Engineer: The target is the KEOPS complex Pcc1-like subunit from a Thermoproteota archaeon: MEVTLSITIRIEGERSLIERIRNALLPDFISTILDDNVEIRGRKAVWKINLAAETISRLRAITNSMLRAISLALEIENILEGMEKDLNNKLNK

The starting binder is a nanobody: QVQLQESGGGLVQAGGSLRLSCAASGSGAILLTMGWYRQAPGKLRELVAAILTSGYTYYADSVKGRFTISRDNAKNTVYLQMNSLKAEDTAVYYCNAKVSIDDLNFDYWGQGTQVTVSS

This is the structural model for those sequences.
């Protein structure tokens, strides 16, 4: 029996974006996740992720890795959205 | 306190099937993420499959399409259906559960059950 330390990360956004990010990231973190929950609010969703570790140093490392992965996923989504806008602008000429 | 009891292991021919069960006992415990790990002789323990309370399932690449994890929350039991077994699946399989008791979080392991796949 081992007591663990935990942290909750809460991310809110457009439903399909949240679902895509969750599906992309969960496999990498599955062994450290206590649970997660997705609450749907129409076109928005809230993803709550409870991470666990046996030490504060490990918890910090896992948390930072998760935040970096989320940040990268969001940056990629912004790049893809910008490419779609550029295409749509060209088609409306 | 939570105790995890695995069952369903044994000797099976390649191509065969086994179903592992892991029953959790203990009052006041809330079962969170549950999963199956395995360890072959001389190798590190590896995650095989996991299931979140949300219903999300994870599988290692080596078992995708052959193994299915499921849980019965009424019985506090997690299952691993193993089909199309290969010699490489030979290992001790361990049940893992993350548990909340009185808002504290714990990580519990079963004692392991041997799975042996013969050619």
């Amino acid at each position: 029996m081992e007591v663990t330390l935990s942290i909750t990360i809460r991310i809110e956004g457009e439903r399909s974006l949240i679902e895509r990010i969750r599906n992309a990231l969960l496999p990498d973190f599955i062994s450290t996740i206590l649970d997660d929950n997705v609450e749907i609010r129409g076109r928005k969703a809230v993803w709550k992720i409870n991470l666990a570790a046996e030490t504060i140093s490990r918890l910090r490392a896992i948390t930072n890795s998760m935040l970096r992965a989320i940040s990268l996923a969001l940056e990629i989504e912004n790049i893809l959205e910008g490419m779609e806008k550029d295409l749509n602008n060209k088609l409306n000429k | 306190q939570v105790q995890l009891q695995e069952s369903g292991g044994g000797l099976v021919q390649a191509g065969g099937s086994l179903r592992l069960s892991c029953a959790a006992s203990g009052s006041g415990a809330i079962l969170l993420t549950m999963g199956w790990y395995r360890q072959a002789p001389g190798k590190l323990r590896e995650l095989v499959a996991a299931i979140l309370t949300s219903g999300y399932t994870y599988y290692a690449d080596s078992v995708k399409g052959r193994f299915t994890i499921s849980r019965d929350n009424a019985k506090n039991t997690v299952y691993l259906q193993m089909n199309s077994l290969k010699a490489e699946d030979t290992a001790v399989y361990y049940c893992n559960a993350k548990v909340s008791i009185d808002d504290l979080n714990f990580d519990y392991w079963g004692q392991g059950t041997q799975v042996t796949v013969s050619s």

How does it sit?

Analyst: All structures and outcomes here come from computation, not measurement. Numbering is sequential along each chain, not by an antibody scheme.

In the binder's CDR1, Leu32 rests on target Leu34 and Asp35, while Thr33 hydrogen-bonds to the backbone of target Ile33 and Leu34. In CDR2, Leu52, Tyr56 and Tyr58 cover the target's helical patch of Leu26, Pro27 and Ile30, and Ser54 bonds to target Arg22 and Asp36. CDR3 reaches from the target's Ser31 to Leu34 stretch across to its N-terminus.

Engineer: The first binder mutant takes tyrosine 58 to tryptophan, lysine 98 to valine and phenylalanine 106 to leucine. What happens?

Analyst: Tyr58 touches target Pro27 and Ile30, Lys98 bonds to the backbone of target Ser31 and lies along residues 32 to 34, and Phe106 meets target Met1 and Val3. Predicted affinity decreases sharply, and no reliable pose emerges. Three contact sites change together, so none can be singled out. The starting design remains the parent, meaning the best so far.

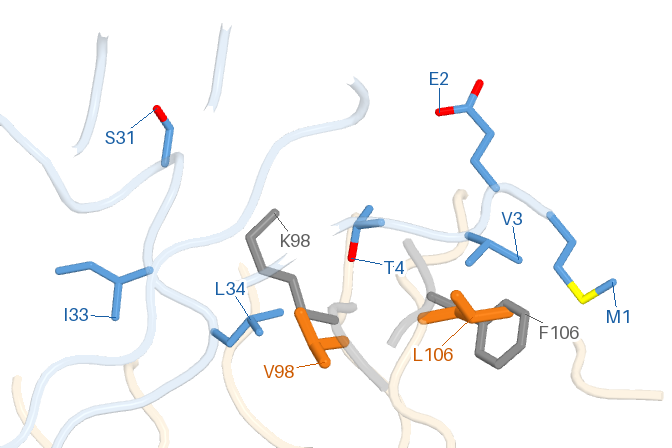
Lysine 98 to valine and phenylalanine 106 to leucine are overlaid on the parent's pose, with old side chains gray, new ones orange, and target residues including Met1, Ser31 and Leu34 blue. Here and below, any dashes link polar atoms that lie close in one sampled model; the description keeps to bonds found in a majority of the models.

Engineer: What about threonine 53 to arginine?

Analyst: Thr53 only grazes target Asp35 and Asp36. The predicted effect is positive, and this mutant becomes the parent. Arg53 forms a salt bridge with target Asp35, so a long, positive side chain probably suits this acidic spot. CDR3's backbone bonding also shifts, with Asn105 now pairing with target Val3 and Asp107 with target Met1.

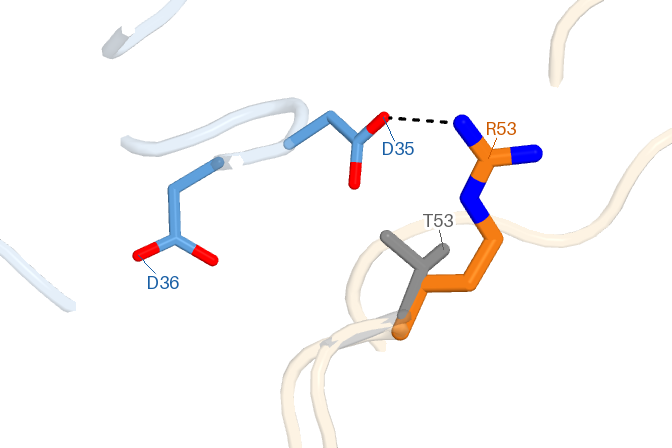
Threonine 53 to arginine is shown beside target Asp35 and Asp36.

Engineer: And leucine 52 to valine, phenylalanine 106 to methionine and aspartate 107 to tyrosine?

Analyst: Leu52 sits against target Leu26, Ile30 and Asp36, Phe106 against target Met1 and Glu2, and Asp107 has that backbone bond to Met1. The predicted effect is strongly negative. The pose is too uncertain to say which substitution is responsible.

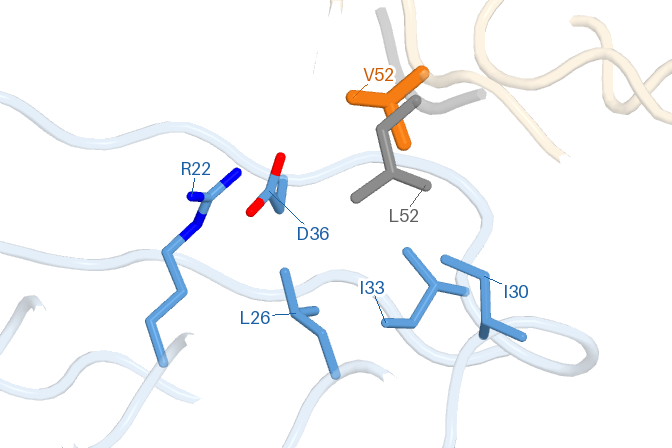
Leucine 52 to valine is laid onto the parent's pose near target Leu26, Ile30 and Asp36.

Engineer: How does leucine 32 to tyrosine fare?

Analyst: Leu32 contacts target Leu34 and Asp35. Predicted affinity decreases by a large margin. Tyrosine touches the same pair, but CDR3 loses its backbone bonds to target Val3 and Met1 and pairs with target Thr4 instead. The larger ring may nudge the binder out of register.

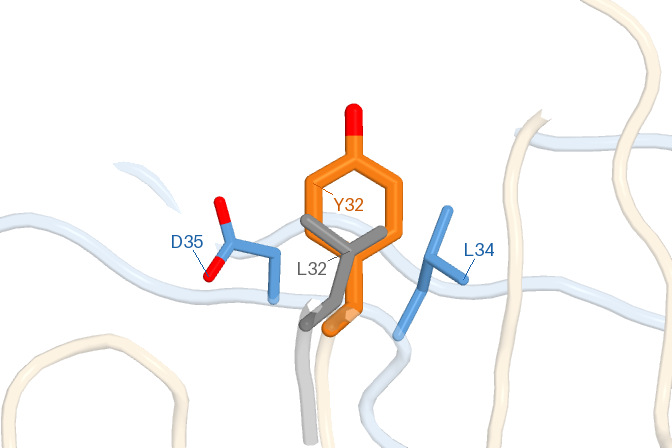
Leucine 32 to tyrosine appears with target Leu34 and Asp35.

Engineer: What follows from tyrosine 58 to valine, asparagine 105 to serine and phenylalanine 106 to tyrosine?

Analyst: Tyr58 covers target Pro27 and Ile30, Asn105 meets target Val3 and Leu34, and Phe106 target Met1 and Glu2. There is a steep decrease in predicted affinity. The replacements keep their packing partners, yet the backbone bonds to target Val3 and Met1 vanish, as does binder Ser54's bond to target Asp36. That suggests a broadly loosened fit.

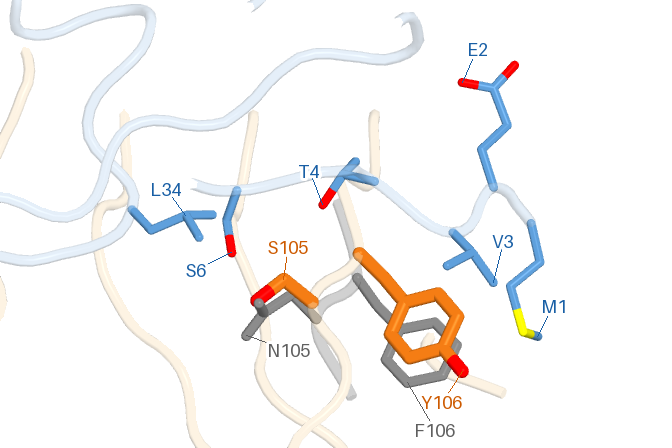
Asparagine 105 to serine and phenylalanine 106 to tyrosine are drawn with target Met1, Glu2, Val3 and Leu34.

Engineer: Consider leucine 52 to glutamine, tyrosine 56 to phenylalanine and lysine 98 to threonine.

Analyst: Leu52 and Tyr56 share target Leu26 and Ile30, while Lys98 contacts target Ser31, Ile33 and Leu34. The predicted effect is heavily negative, with no dependable pose. Polar glutamine may suit the hydrophobic patch poorly, though this mutant does not isolate it.

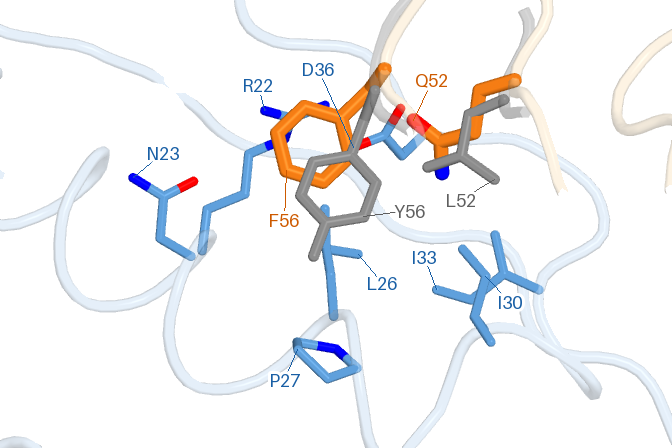
Tyrosine 56 to phenylalanine and leucine 52 to glutamine are placed on the parent's pose by target Arg22, Leu26 and Ile30.

Engineer: What of isoleucine 30 to threonine, arginine 53 to threonine and asparagine 105 to aspartate?

Analyst: The binder's Ile30 has no consistent contact, Arg53 pairs with target Asp35, and Asn105 meets target Val3 and Leu34. Predicted affinity decreases greatly, and the binder's placement becomes uncertain. Removing a positive charge and adding a negative one may be costly against a site rich in carboxylates.

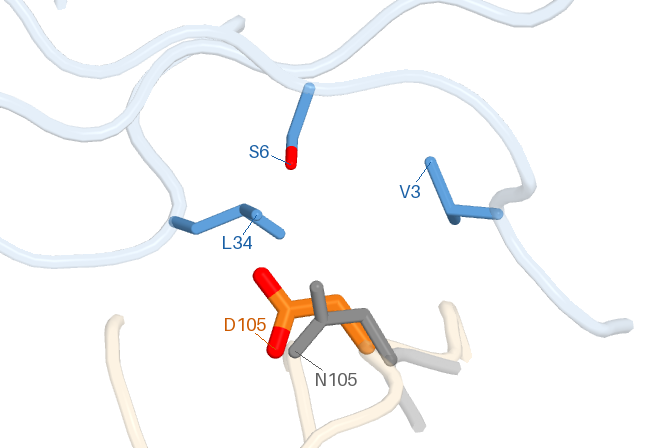
Asparagine 105 to aspartate is superimposed on the parent's pose near target Val3, Ser6 and Leu34.

Engineer: Suppose arginine 53 to threonine comes with serine 54 to threonine and asparagine 105 to tyrosine.

Analyst: Along with those Arg53 and Asn105 contacts, this involves Ser54's bonds to target Arg22 and Asp36. The predicted effect is negative. Thr53 hydrogen-bonds to target Asp35, Thr54 bonds only to target Asp36, and Tyr105 lies on target Ser6 and Leu34 without the Val3 bond. The new contacts apparently do not repay the lost ones.

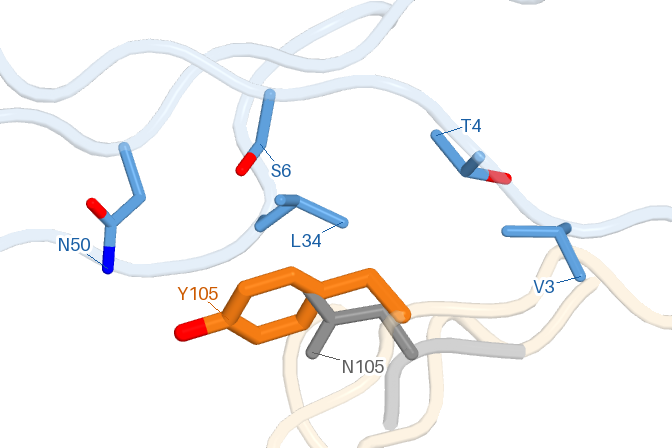
Asparagine 105 to tyrosine is shown among target Val3, Ser6 and Leu34.

Engineer: And leucine 52 to isoleucine alone?

Analyst: Leu52 nestles against target Leu26, Ile30 and Asp36. Predicted affinity decreases markedly. Isoleucine keeps those neighbors and adds target Ile33 and Asp35, but CDR3's backbone bonds to target Val3 and Met1 disappear. Branching closer to the backbone may alter how the binder seats, so touching more residues need not help.

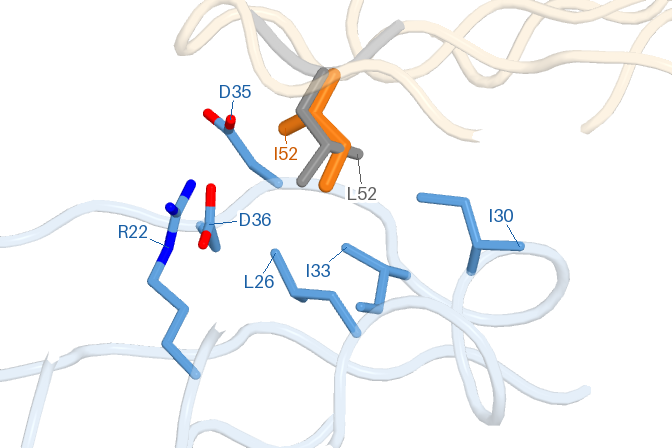
Leucine 52 to isoleucine appears with target Leu26, Ile30, Ile33 and Asp36.

Engineer: What about serine 100 to arginine, leucine 104 to arginine and aspartate 107 to alanine?

Analyst: Ser100 has no regular partner, Leu104 brushes target Glu2, and Asp107 bonds to target Met1. Predicted affinity increases, and all three substitutions carry forward. Arg100 hydrogen-bonds to target Asn50, Arg104 makes a salt bridge with target Glu2, and Ala107 keeps the Met1 bond, which uses only backbone atoms. A more positive CDR3 plausibly complements the acidic site, but the credit cannot be divided.

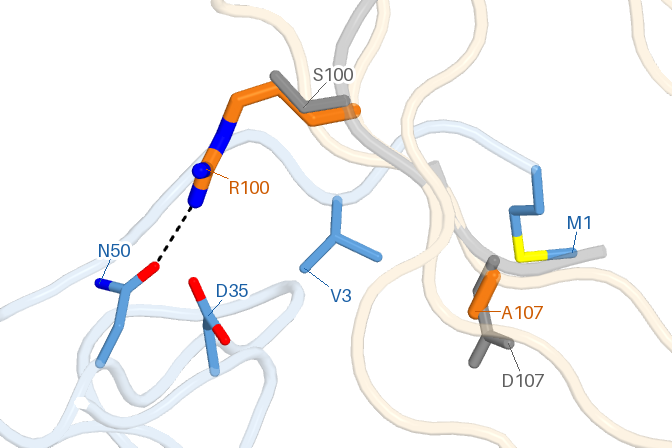
Aspartate 107 to alanine and serine 100 to arginine are drawn with target Met1, Val3, Asp35 and Asn50.

Engineer: How about alanine 29 to valine, serine 54 to threonine and isoleucine 101 to leucine?

Analyst: Of these, only Ser54 consistently engages the target, at Arg22 and Asp36. The predicted effect is positive, making this the parent. Thr54 keeps both bonds, while Val29 and Leu101 find no steady partner. Binder Arg53 adds packing against target Asp35 and a bond to the Asp36 backbone, although binder Arg100 lets go of target Asn50. Threonine may steady CDR2, but the other two could act indirectly.

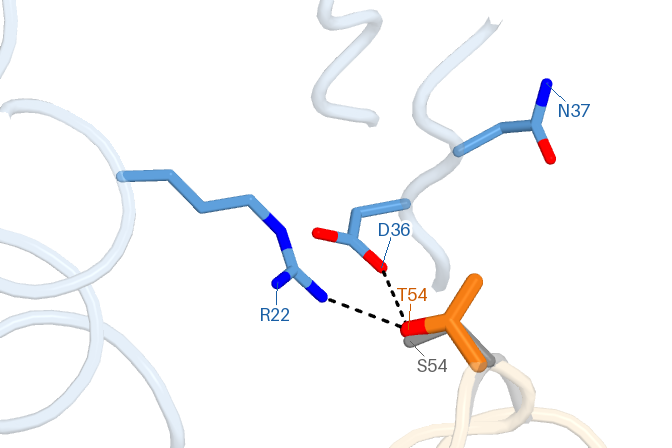
Serine 54 to threonine is shown beside target Arg22, Asp36 and Asn37.

Engineer: Now take arginine 53 to threonine, arginine 104 to leucine and alanine 107 to aspartate.

Analyst: The arginines pair with target Asp35 and Glu2, and Ala107 with the backbone of target Met1. Predicted affinity decreases substantially. Both salt bridges go, and Asp107 sits near target Glu54, a like charge. This supports the inference that charge complementarity matters here.

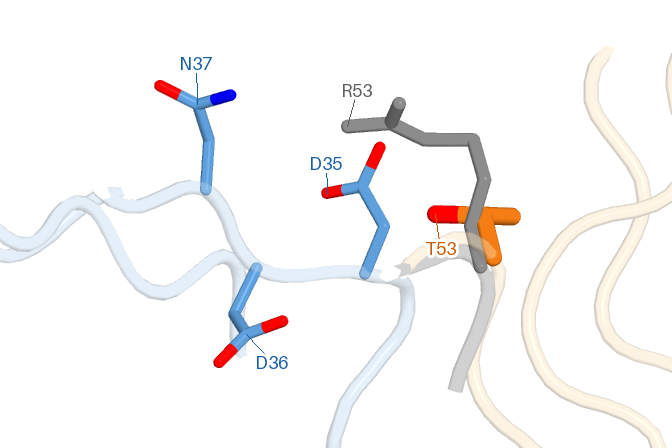
Arginine 53 to threonine appears near target Asp35, Asp36 and Asn37.

Engineer: What do leucine 32 to threonine, threonine 33 to serine and phenylalanine 106 to leucine do?

Analyst: Leu32 and Thr33 hold the target's Ile33 to Asp35 stretch, and Phe106 covers target Met1 and Glu2. The predicted effect is very negative. Thr32 and Ser33 each bond to the backbone of target Leu34, but position 33 loses its other bonds, and Leu106 reaches only target Glu2. Smaller side chains probably fit these surfaces less closely.

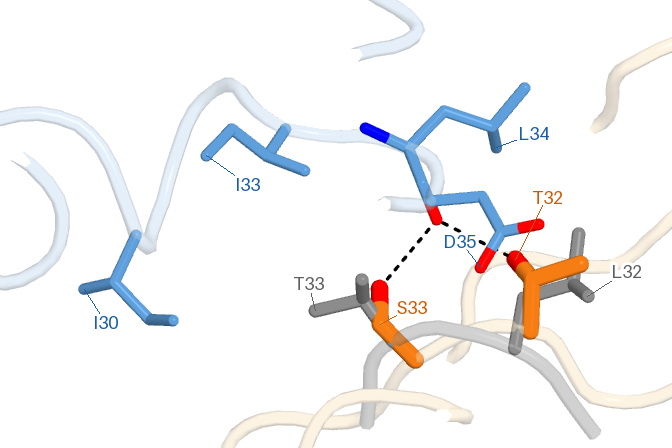
Threonine 33 to serine and leucine 32 to threonine are drawn with target Ile33, Leu34 and Asp35.

Engineer: And leucine 32 to glycine, aspartate 102 to serine and alanine 107 to asparagine?

Analyst: Leu32 lies on target Leu34 and Asp35, Asp102 has no lasting contact, and Ala107 bonds to target Met1. Predicted affinity decreases. Ser102 stays unengaged and Asn107 keeps the backbone bond, but Gly32 hardly reaches the target, and binder Arg53 loses its bond to target Asp36. The missing leucine packing is a plausible contributor.

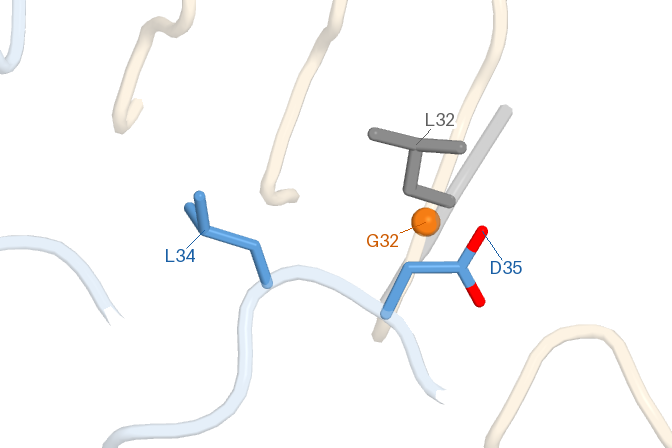
Leucine 32 to glycine is shown with target Leu34 and Asp35.

Engineer: What happens with tyrosine 56 to valine?

Analyst: Tyr56 leans on target Leu26 and Ile30. A large decrease in predicted affinity follows. Valine only skims target Arg22 and Leu26, and binder Thr54 loses both its hydrogen bonds. The ring seems to cover the helix while also supporting that neighboring polar network.

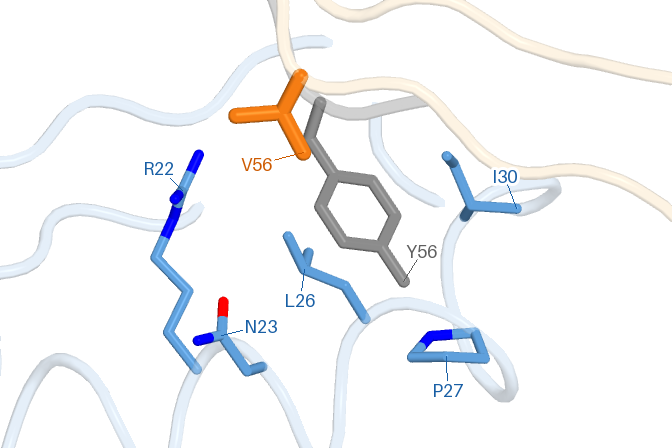
Tyrosine 56 to valine appears beside target Arg22, Leu26 and Ile30.

Engineer: And alanine 107 to leucine?

Analyst: Ala107 pairs backbone to backbone with target Met1. The predicted effect is severely negative, and no trustworthy pose remains to explain it. Aspartate and asparagine can both keep that bond, so size alone is an unlikely cause. Hydrophobic bulk may disturb the loop.

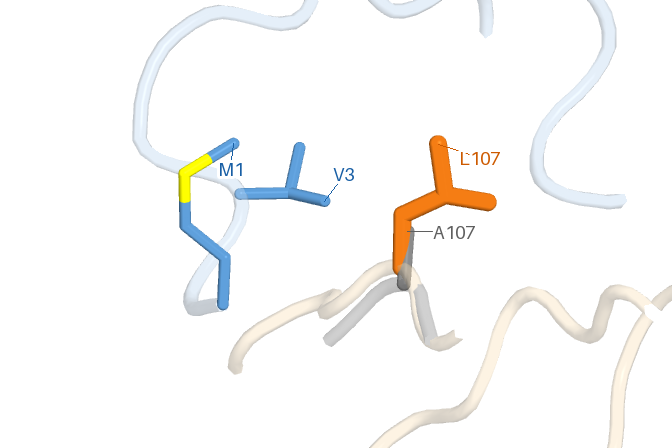
Alanine 107 to leucine is laid onto the parent's pose near target Met1 and Val3.

Engineer: What about tyrosine 58 to serine, lysine 98 to tyrosine and alanine 107 to glycine?

Analyst: Tyr58 contacts target Pro27 and Ile30, Lys98 target Ile33 and Leu34, and Ala107 target Met1. Predicted affinity decreases steeply, leaving the pose unresolved. Lost ring packing, crowding at 98 and a floppier loop are all possible reasons.

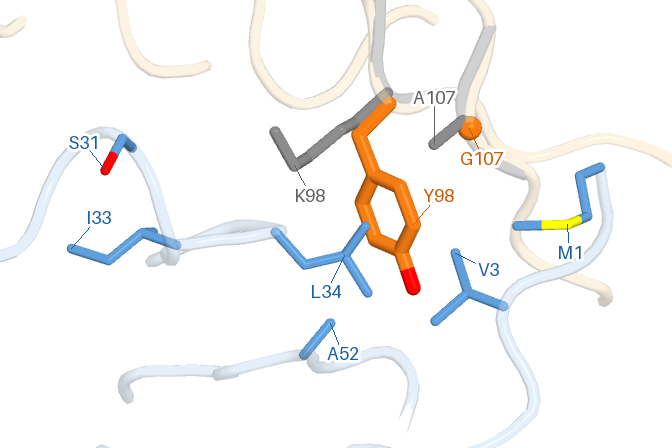
Lysine 98 to tyrosine and alanine 107 to glycine are overlaid on the parent's pose with target Met1, Ser31, Ile33 and Leu34.

Engineer: Which design comes out best overall?

Analyst: The current parent, whose predicted affinity is far above the start's: QVQLQESGGGLVQAGGSLRLSCAASGSGVILLTMGWYRQAPGKLRELVAAILRTGYTYYADSVKGRFTISRDNAKNTVYLQMNSLKAEDTAVYYCNAKVRLDDRNFAYWGQGTQVTVSS

It carries alanine 29 to valine, threonine 53 to arginine, serine 54 to threonine, serine 100 to arginine, isoleucine 101 to leucine, leucine 104 to arginine and aspartate 107 to alanine. Its interface is modelled with confidence.

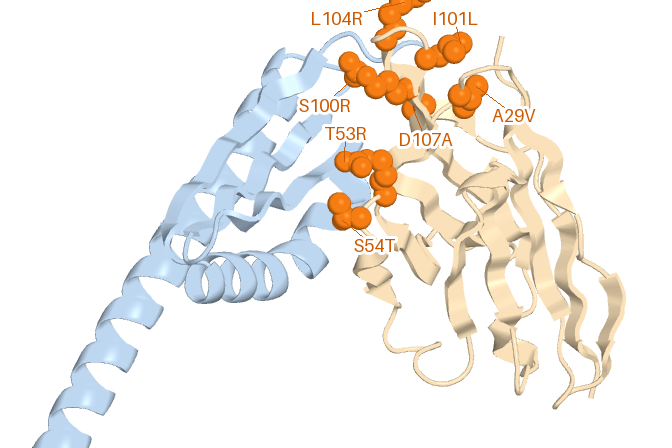
The whole final complex shows the target pale blue and the binder pale orange, with side chains that differ from the start as orange spheres.

Engineer: So what does this target want from a binder?

Analyst: The predictions favor a closely fitted hydrophobic center with positive charges around it. Binder Leu52, Tyr56 and Tyr58 supply a leucine and two aromatic rings for target Leu26, Pro27 and Ile30. Binder Leu32, Lys98 and Asn105 gather around target Leu34, whose backbone bonds to binder Thr33. A small hydroxyl side chain at binder position 54 serves target Arg22 and Asp36.

Arginine at binder position 53, facing target Asp35, is the one gain traced to a single substitution. Arg104, facing target Glu2, belongs to a favorable group. At the target's N-terminus, the predictions favor binder Phe106 for packing and intact backbone pairing through Asn105 and Ala107.

They disfavor tyrosine at binder position 32, isoleucine at 52, valine at 56 and leucine at 107, along with combinations that remove the salt bridges or make CDR3 more acidic. Even a conservative substitution in the center can cost modelled hydrogen bonds in another loop.